Interviewer: What is the target?

Designer: A helix-turn-helix domain-containing protein from a marine sediment metagenome, or possibly one domain of it.

Interviewer: We start from these sequences, the binder being an 82-residue minibinder.

Target: MNNEDKTLVNFNPELNQSSLYDNEGNLLPKDKRESFSYLPNGFINSGLISKLTHKDFEIYFFLASKCNGYRNTRKTNPDITREIGIPEVTIKRALERLEFYHFIHRRRYSMGPKLKRRIITLQRWDTAYKLLVTERKIKAISDKEIVFITPYFS

Starting binder: MNKEKLKKFLELIQTPEFKEKVKGIGITLLDADEKSIVFMDKNGNEFVIFAFSLKPYLEMEVSEGVRRFYEDLKEQIERRYQ

Predicted structure:
């Protein structure tokens, strides 16, 4: 079946069907089903992983474990420091790299002078792929070849 | 993407009429700009619709695009909540 979800709302569906069943094929109770975080094969095969540090991945997977049913989290940089012990300057740089390659998107908005929020969305590969191609950070992928055209920052 | 159509689209979704329609399906428009639209559902969870995802609605007359956008939102939100 199609795994390219073109839905408007960025839902966080159940991702690991194999963890839903026991060895005899019976559906596990909801309280025994594992929740999972994963990195889409499209990102892996794109070569984008070589642009990221070990801390970038640690932060990304932490965010993935904390996002809601819309792939969003309100975790702040101090929250991340408190929970996984990474200095805030490292988190700031990691989020910049993750956002540059469209692993995440940061959206800030205000409902008034005292109601400012940031939400972080973990991007779906289909959305990220379109953005990466549009921004010339990758070429459009054929079945046989992926070519990076994004220059490194000096 | 047609930036003039996007701007008109964003204006139409920020009208009181559209804001009341989405409240009728249990979501609230919080903010919109040229990169994304932020909604909140009835449980207080934000979701983000990226401007890139609006392309199909911008390929038609803008008022019809907004109507179709609403219908797709309604379908997807109601399906999630039964």

Where is the site?

Designer: It spans the target's strand residues, including H105, R107, Y109 and T121, and loops carrying L8, V9 and Y70. The binder meets it with three strands and two helices. All structures and binding effects here are computed, not measured, and may be mistaken.

Interviewer: The first step makes the binder substitutions L30→M, D41→Y and I49→L. What happens?

Designer: A large predicted loss, with no reliable placement of the binder. Originally L30 rests against the target's Y109, D41 hydrogen-bonds to its Y70, and I49 meets its L8. The blame can't be divided.

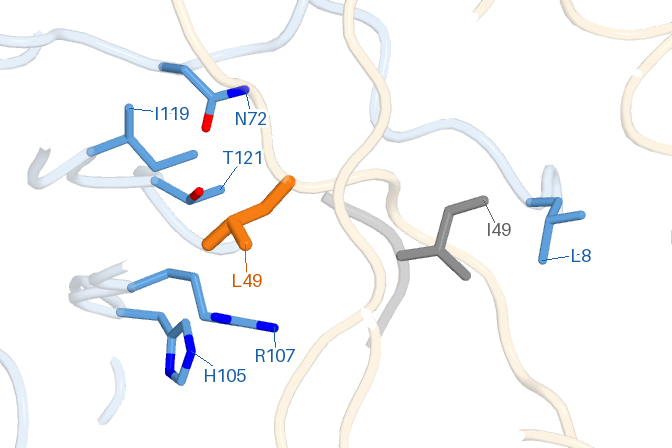
I49→L overlaid on the earlier pose near target L8, with the old side chain gray, the new one orange and target residues blue. Dashes in these pictures mark polar contacts in a single prediction; the text counts only contacts that most of the models share.

Interviewer: What about A32→K with E46→I?

Designer: The predicted loss is large, and the pose is uncertain. Binder A32 only grazes target R107, but E46 forms salt bridges with target R74 and R117 and hydrogen-bonds to Y109. Isoleucine's side chain can do neither, which may be the cause.

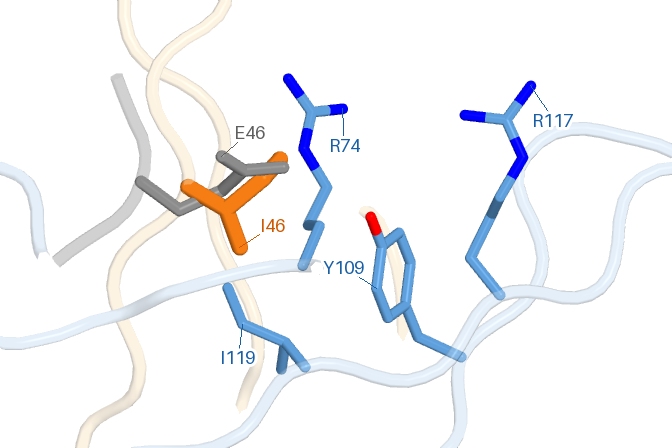
E46→I beside target R74, Y109 and R117.

Interviewer: Next come D31→S, F50→W and S53→V.

Designer: They bring a predicted loss. Binder S31 hydrogen-bonds to target R107 but gives up the salt bridge. W50 keeps phenylalanine's contact with target H105 and T121, though not Q123, and V53 remains peripheral. The missing charge pair is one possible explanation.

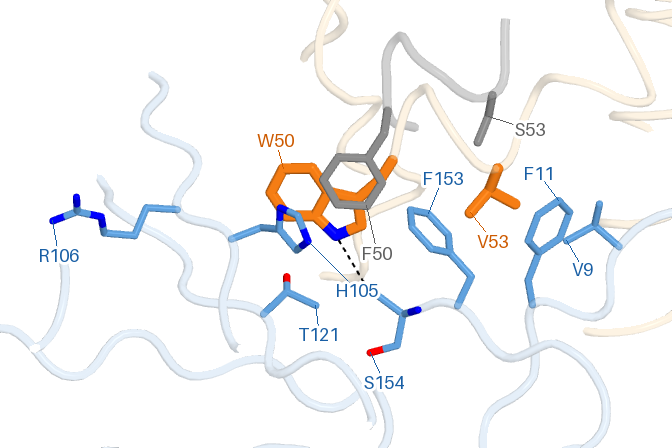
F50→W and S53→V with target V9, F11, H105 and T121.

Interviewer: And V48→F, F50→D and F52→Y?

Designer: A large predicted loss, leaving no trustworthy pose. The original binder residues lie against target I119, H105 and L131, respectively. Added bulk or polarity could disrupt that fit, particularly a charge replacing a ring.

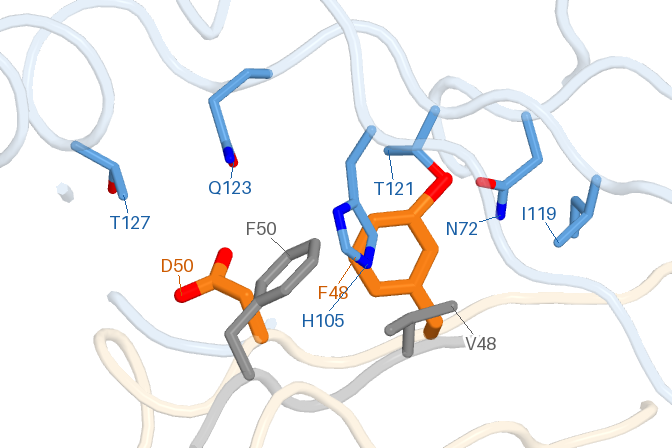
V48→F and F50→D near target H105, I119 and T121.

Interviewer: How does D33→N fare with D41→Y?

Designer: It gives a large predicted loss, and no dependable complex. Asparagine lacks the charge that pairs binder D33 with target R107. D41→Y features in an earlier loss too, so crowding at target Y70 is plausible but unproven.

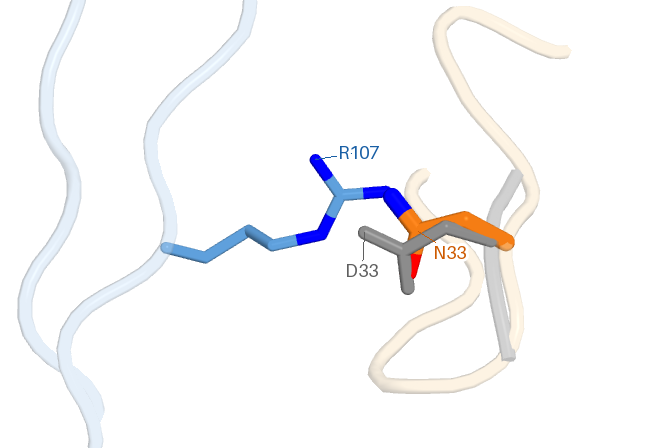
D33→N overlaid on the earlier pose beside target R107.

Interviewer: Suppose we take S36→N and I49→V.

Designer: That is a predicted loss. Binder N36 still hydrogen-bonds to target R107, but the backbone bond made by serine disappears. V49 still reaches target L8, perhaps less snugly, being smaller.

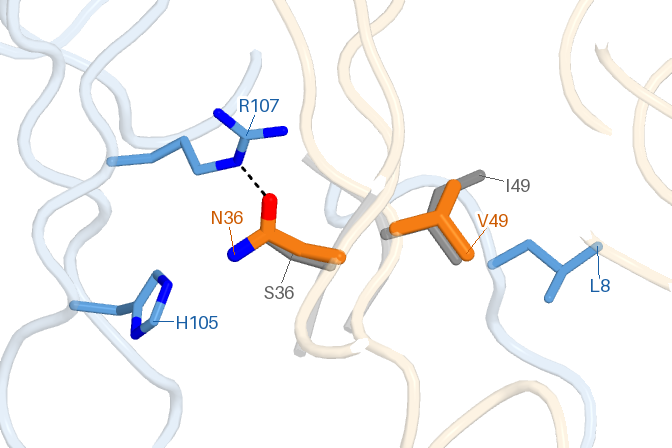
S36→N and I49→V with target L8, H105 and R107.

Interviewer: What do S36→G, F50→W and Y81→F do?

Designer: They produce a predicted gain, and all carry forward into the current lead. Binder G36 retains the backbone bond to target R107. W50 spreads across target H105, R106, R107 and T121 and hydrogen-bonds to T121, while F81 gives up tyrosine's bond to target Y70. Tryptophan's broad ring and NH group seem to suit this surface. Yet it also appears in an earlier loss, so its partners matter; glycine may make room for it.

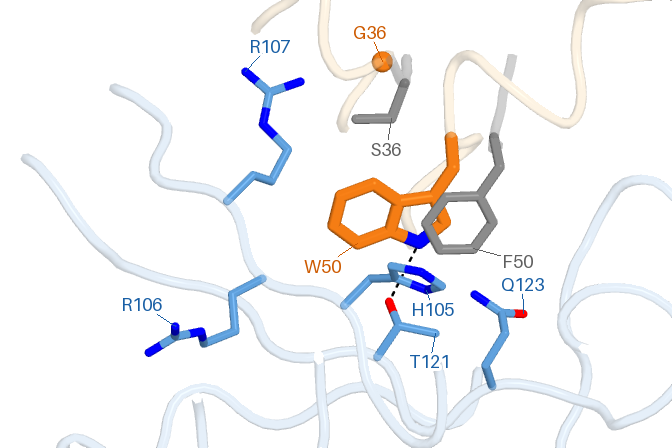
F50→W and S36→G with target H105, R106, R107 and T121.

Interviewer: On that background, what about D41→W and F52→I?

Designer: A large loss is predicted, with the binder's position unresolved. Tryptophan replaces the small acid bonded to target Y70, and isoleucine removes a ring touching target H105, T127 and L131. Either could be responsible.

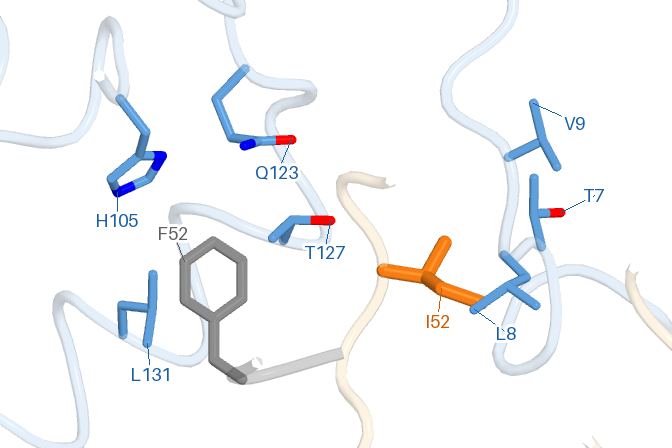
F52→I overlaid on the earlier pose near target H105, T127 and L131.

Interviewer: Then I49→V, S53→Q and K55→E?

Designer: A predicted loss against the current lead. Binder V49 meets target F11 instead of L8 and V9. Q53 now reaches target V9, while position 55 has no lasting contact either way. Binder F47 and F69 also lose contacts with this loop, suggesting a loosened hydrophobic cluster.

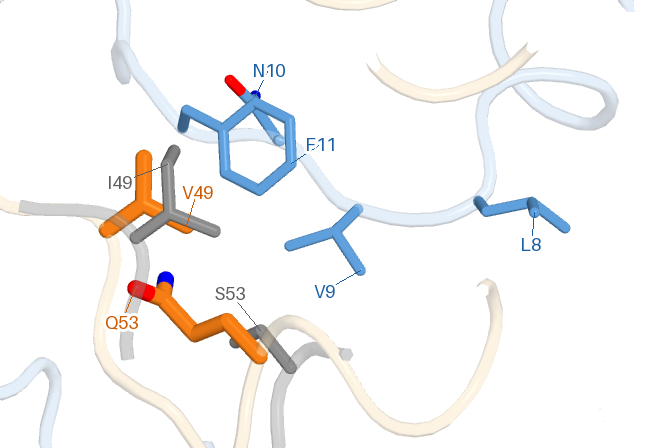
I49→V and S53→Q beside target L8, V9 and F11.

Interviewer: Where do F47→V and W50→N take us?

Designer: To a large predicted loss. Binder V47 keeps target Y70 but loses V9, and N50 retains only target H105 from tryptophan's footprint. The binder shifts, and its I49 leaves target L8 and V9. The smaller side chains probably cover too little surface.

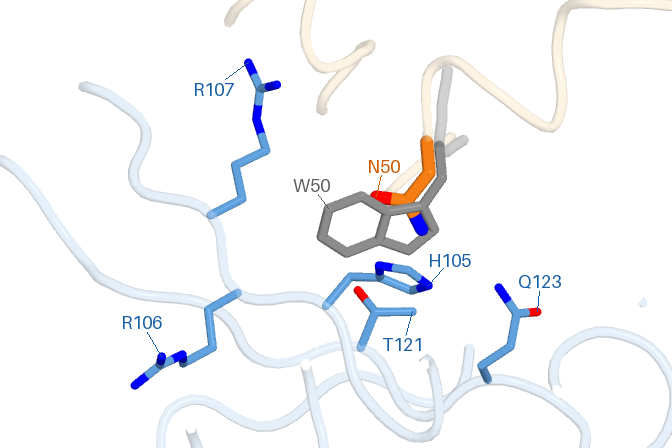
W50→N near target H105, R107 and T121.

Interviewer: Consider V38→L, N45→E and F81→L.

Designer: Together they make a predicted loss. Binder E45 gains a hydrogen bond to target N68, and position 81 stays marginal. But L38 loses valine's contact with target R107, and the backbone bond from binder G36 to that arginine goes too. Longer leucine may disturb the fit along the strand.

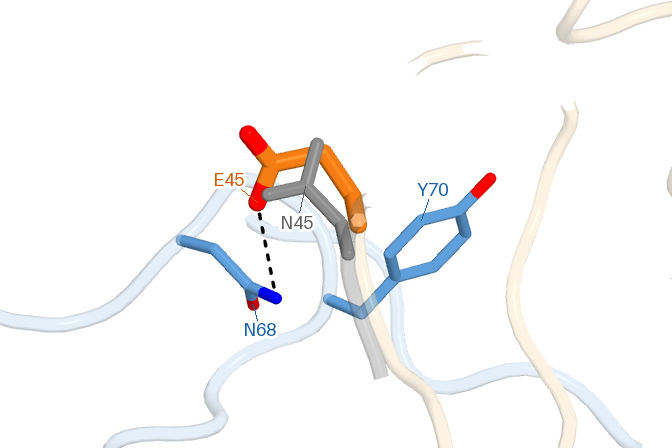
N45→E beside target N68 and Y70.

Interviewer: What follows from N45→M, S53→P and Y57→E?

Designer: A large predicted loss. Binder M45 preserves contact with target N68 and Y70, but positions 53 and 57 no longer reach target L8. The pose moves, and binder F47 and I49 lose that loop. Proline may distort the helix, and glutamate is an unlikely partner for leucine.

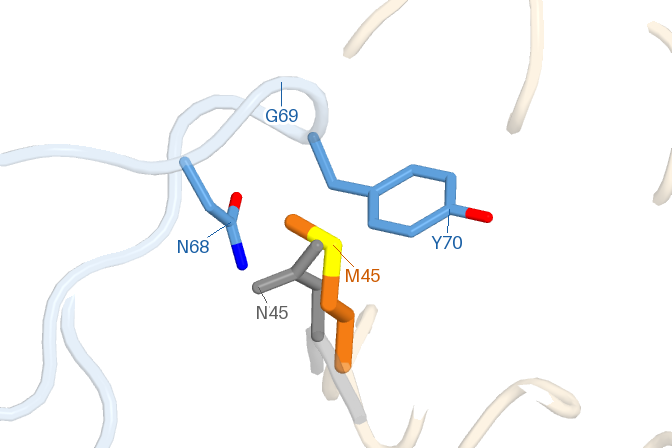
N45→M with target N68, G69 and Y70.

Interviewer: And W50→Y paired with Q76→M?

Designer: The pair yields a predicted loss, with a shifted pose. Binder Y50 keeps much of tryptophan's contact, including the bond to target T121. Methionine, however, cannot replace Q76's hydrogen bonds to the backbone of target K6, L8 and V9. I suspect that amide holds the loop in place.

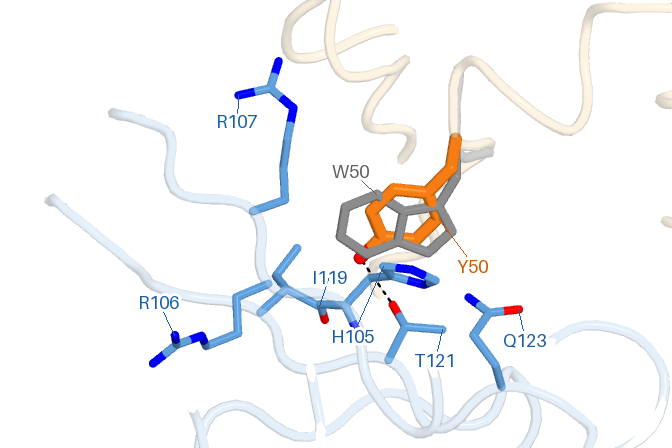
W50→Y with target H105, R107 and T121.

Interviewer: How about V38→Y and V48→L?

Designer: The result is a large predicted loss, without a credible pose. Binder V38 fits against target R107 and Y109, and V48 against target I119. Valine suits strands, and these spaces may be too tight for anything longer.

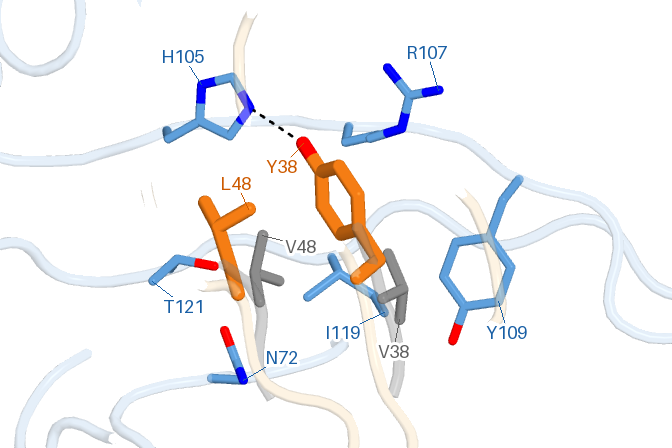
V48→L and V38→Y near target R107, Y109 and I119.

Interviewer: Now G36→E and F81→W.

Designer: Here the predicted loss is large, and no pose is convincing. Binder G36 bonds to target R107 through its backbone, so glutamate may crowd it despite the complementary charge. F81 only brushes target Y70, though a larger ring could also interfere.

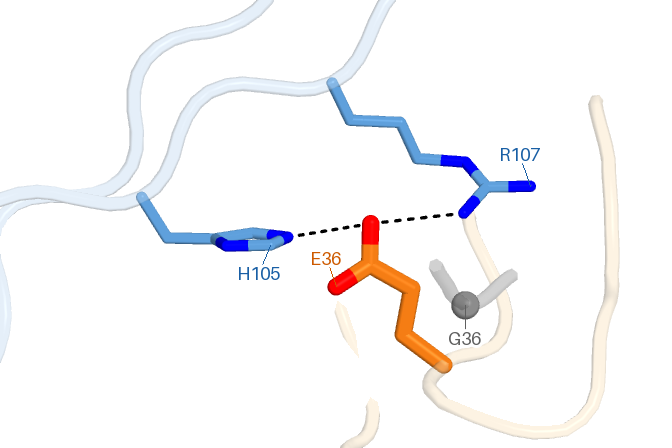
G36→E beside target H105 and R107.

Interviewer: What of W50→Q, Y57→V and R79→Q?

Designer: They amount to a predicted loss. Binder Q50 hydrogen-bonds to target H105 and Q123 but abandons R106, R107 and T121. V57 loses target L8, and position 79 stays off the interface. The binder shifts, touching target Y152 and F153. New polar bonds apparently don't repay the lost aromatic contact.

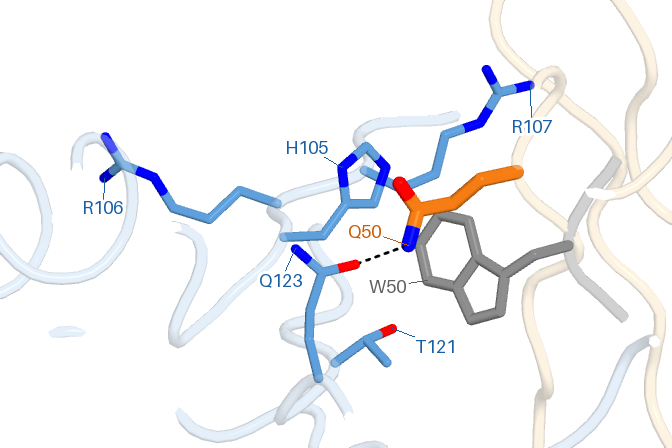
W50→Q with target H105, T121 and Q123.

Interviewer: And L30→R with E46→D?

Designer: A predicted gain, so both join the current lead. Binder R30 keeps leucine's contact with target Y109, extends to M111 and hydrogen-bonds to its backbone. The shorter D46 loses the salt bridge to target R117 but keeps the one to R74, along with bonds to N68, N72 and Y109. Arginine's reach may explain the gain, though neither substitution is tested alone.

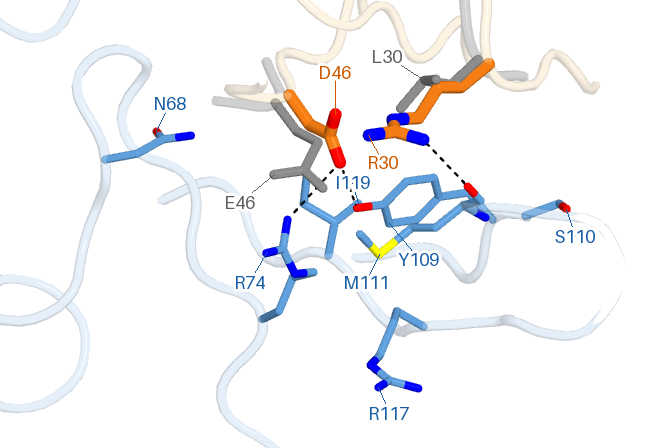
E46→D and L30→R with target R74, Y109, M111 and R117.

Interviewer: Which design is best overall?

Designer: This one, carrying L30→R, S36→G, E46→D, F50→W and Y81→F. It shows a large predicted gain over the start, and its interface is modelled with confidence.

Final binder: MNKEKLKKFLELIQTPEFKEKVKGIGITLRDADEKGIVFMDKNGNDFVIWAFSLKPYLEMEVSEGVRRFYEDLKEQIERRFQ

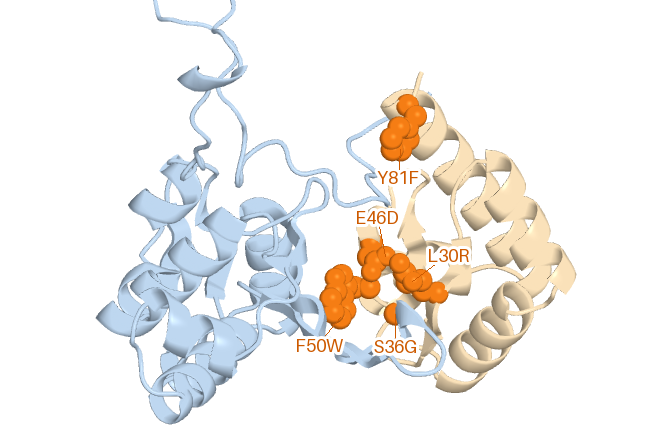
The whole final complex, with the target pale blue, the binder pale orange and side chains that differ from the start as orange spheres.

Interviewer: So what does this target want from a binder?

Designer: Since the substitutions come in groups, each preference is an inference. The predictions favor binder acids at 31 and 33 for target R107, an acid at 46 for target R74, and aspartate at 41 beside target Y70. Along the target's strands, they favor the binder's long arginine at 30, glycine at 36, compact valines at 38 and 48, tryptophan at 50 and phenylalanine at 52. The target's loop around L8 and V9 appears to want hydrophobic binder residues, notably F47 and I49, with Q76's amide bonding to its backbone.

They disfavor bulk at binder positions 36, 38, 41 and 48, removing the acids, shrinking 47 or 49, small polar residues at 50, and proline at 53. A new hydrogen bond seems worth little if the surrounding fit is lost.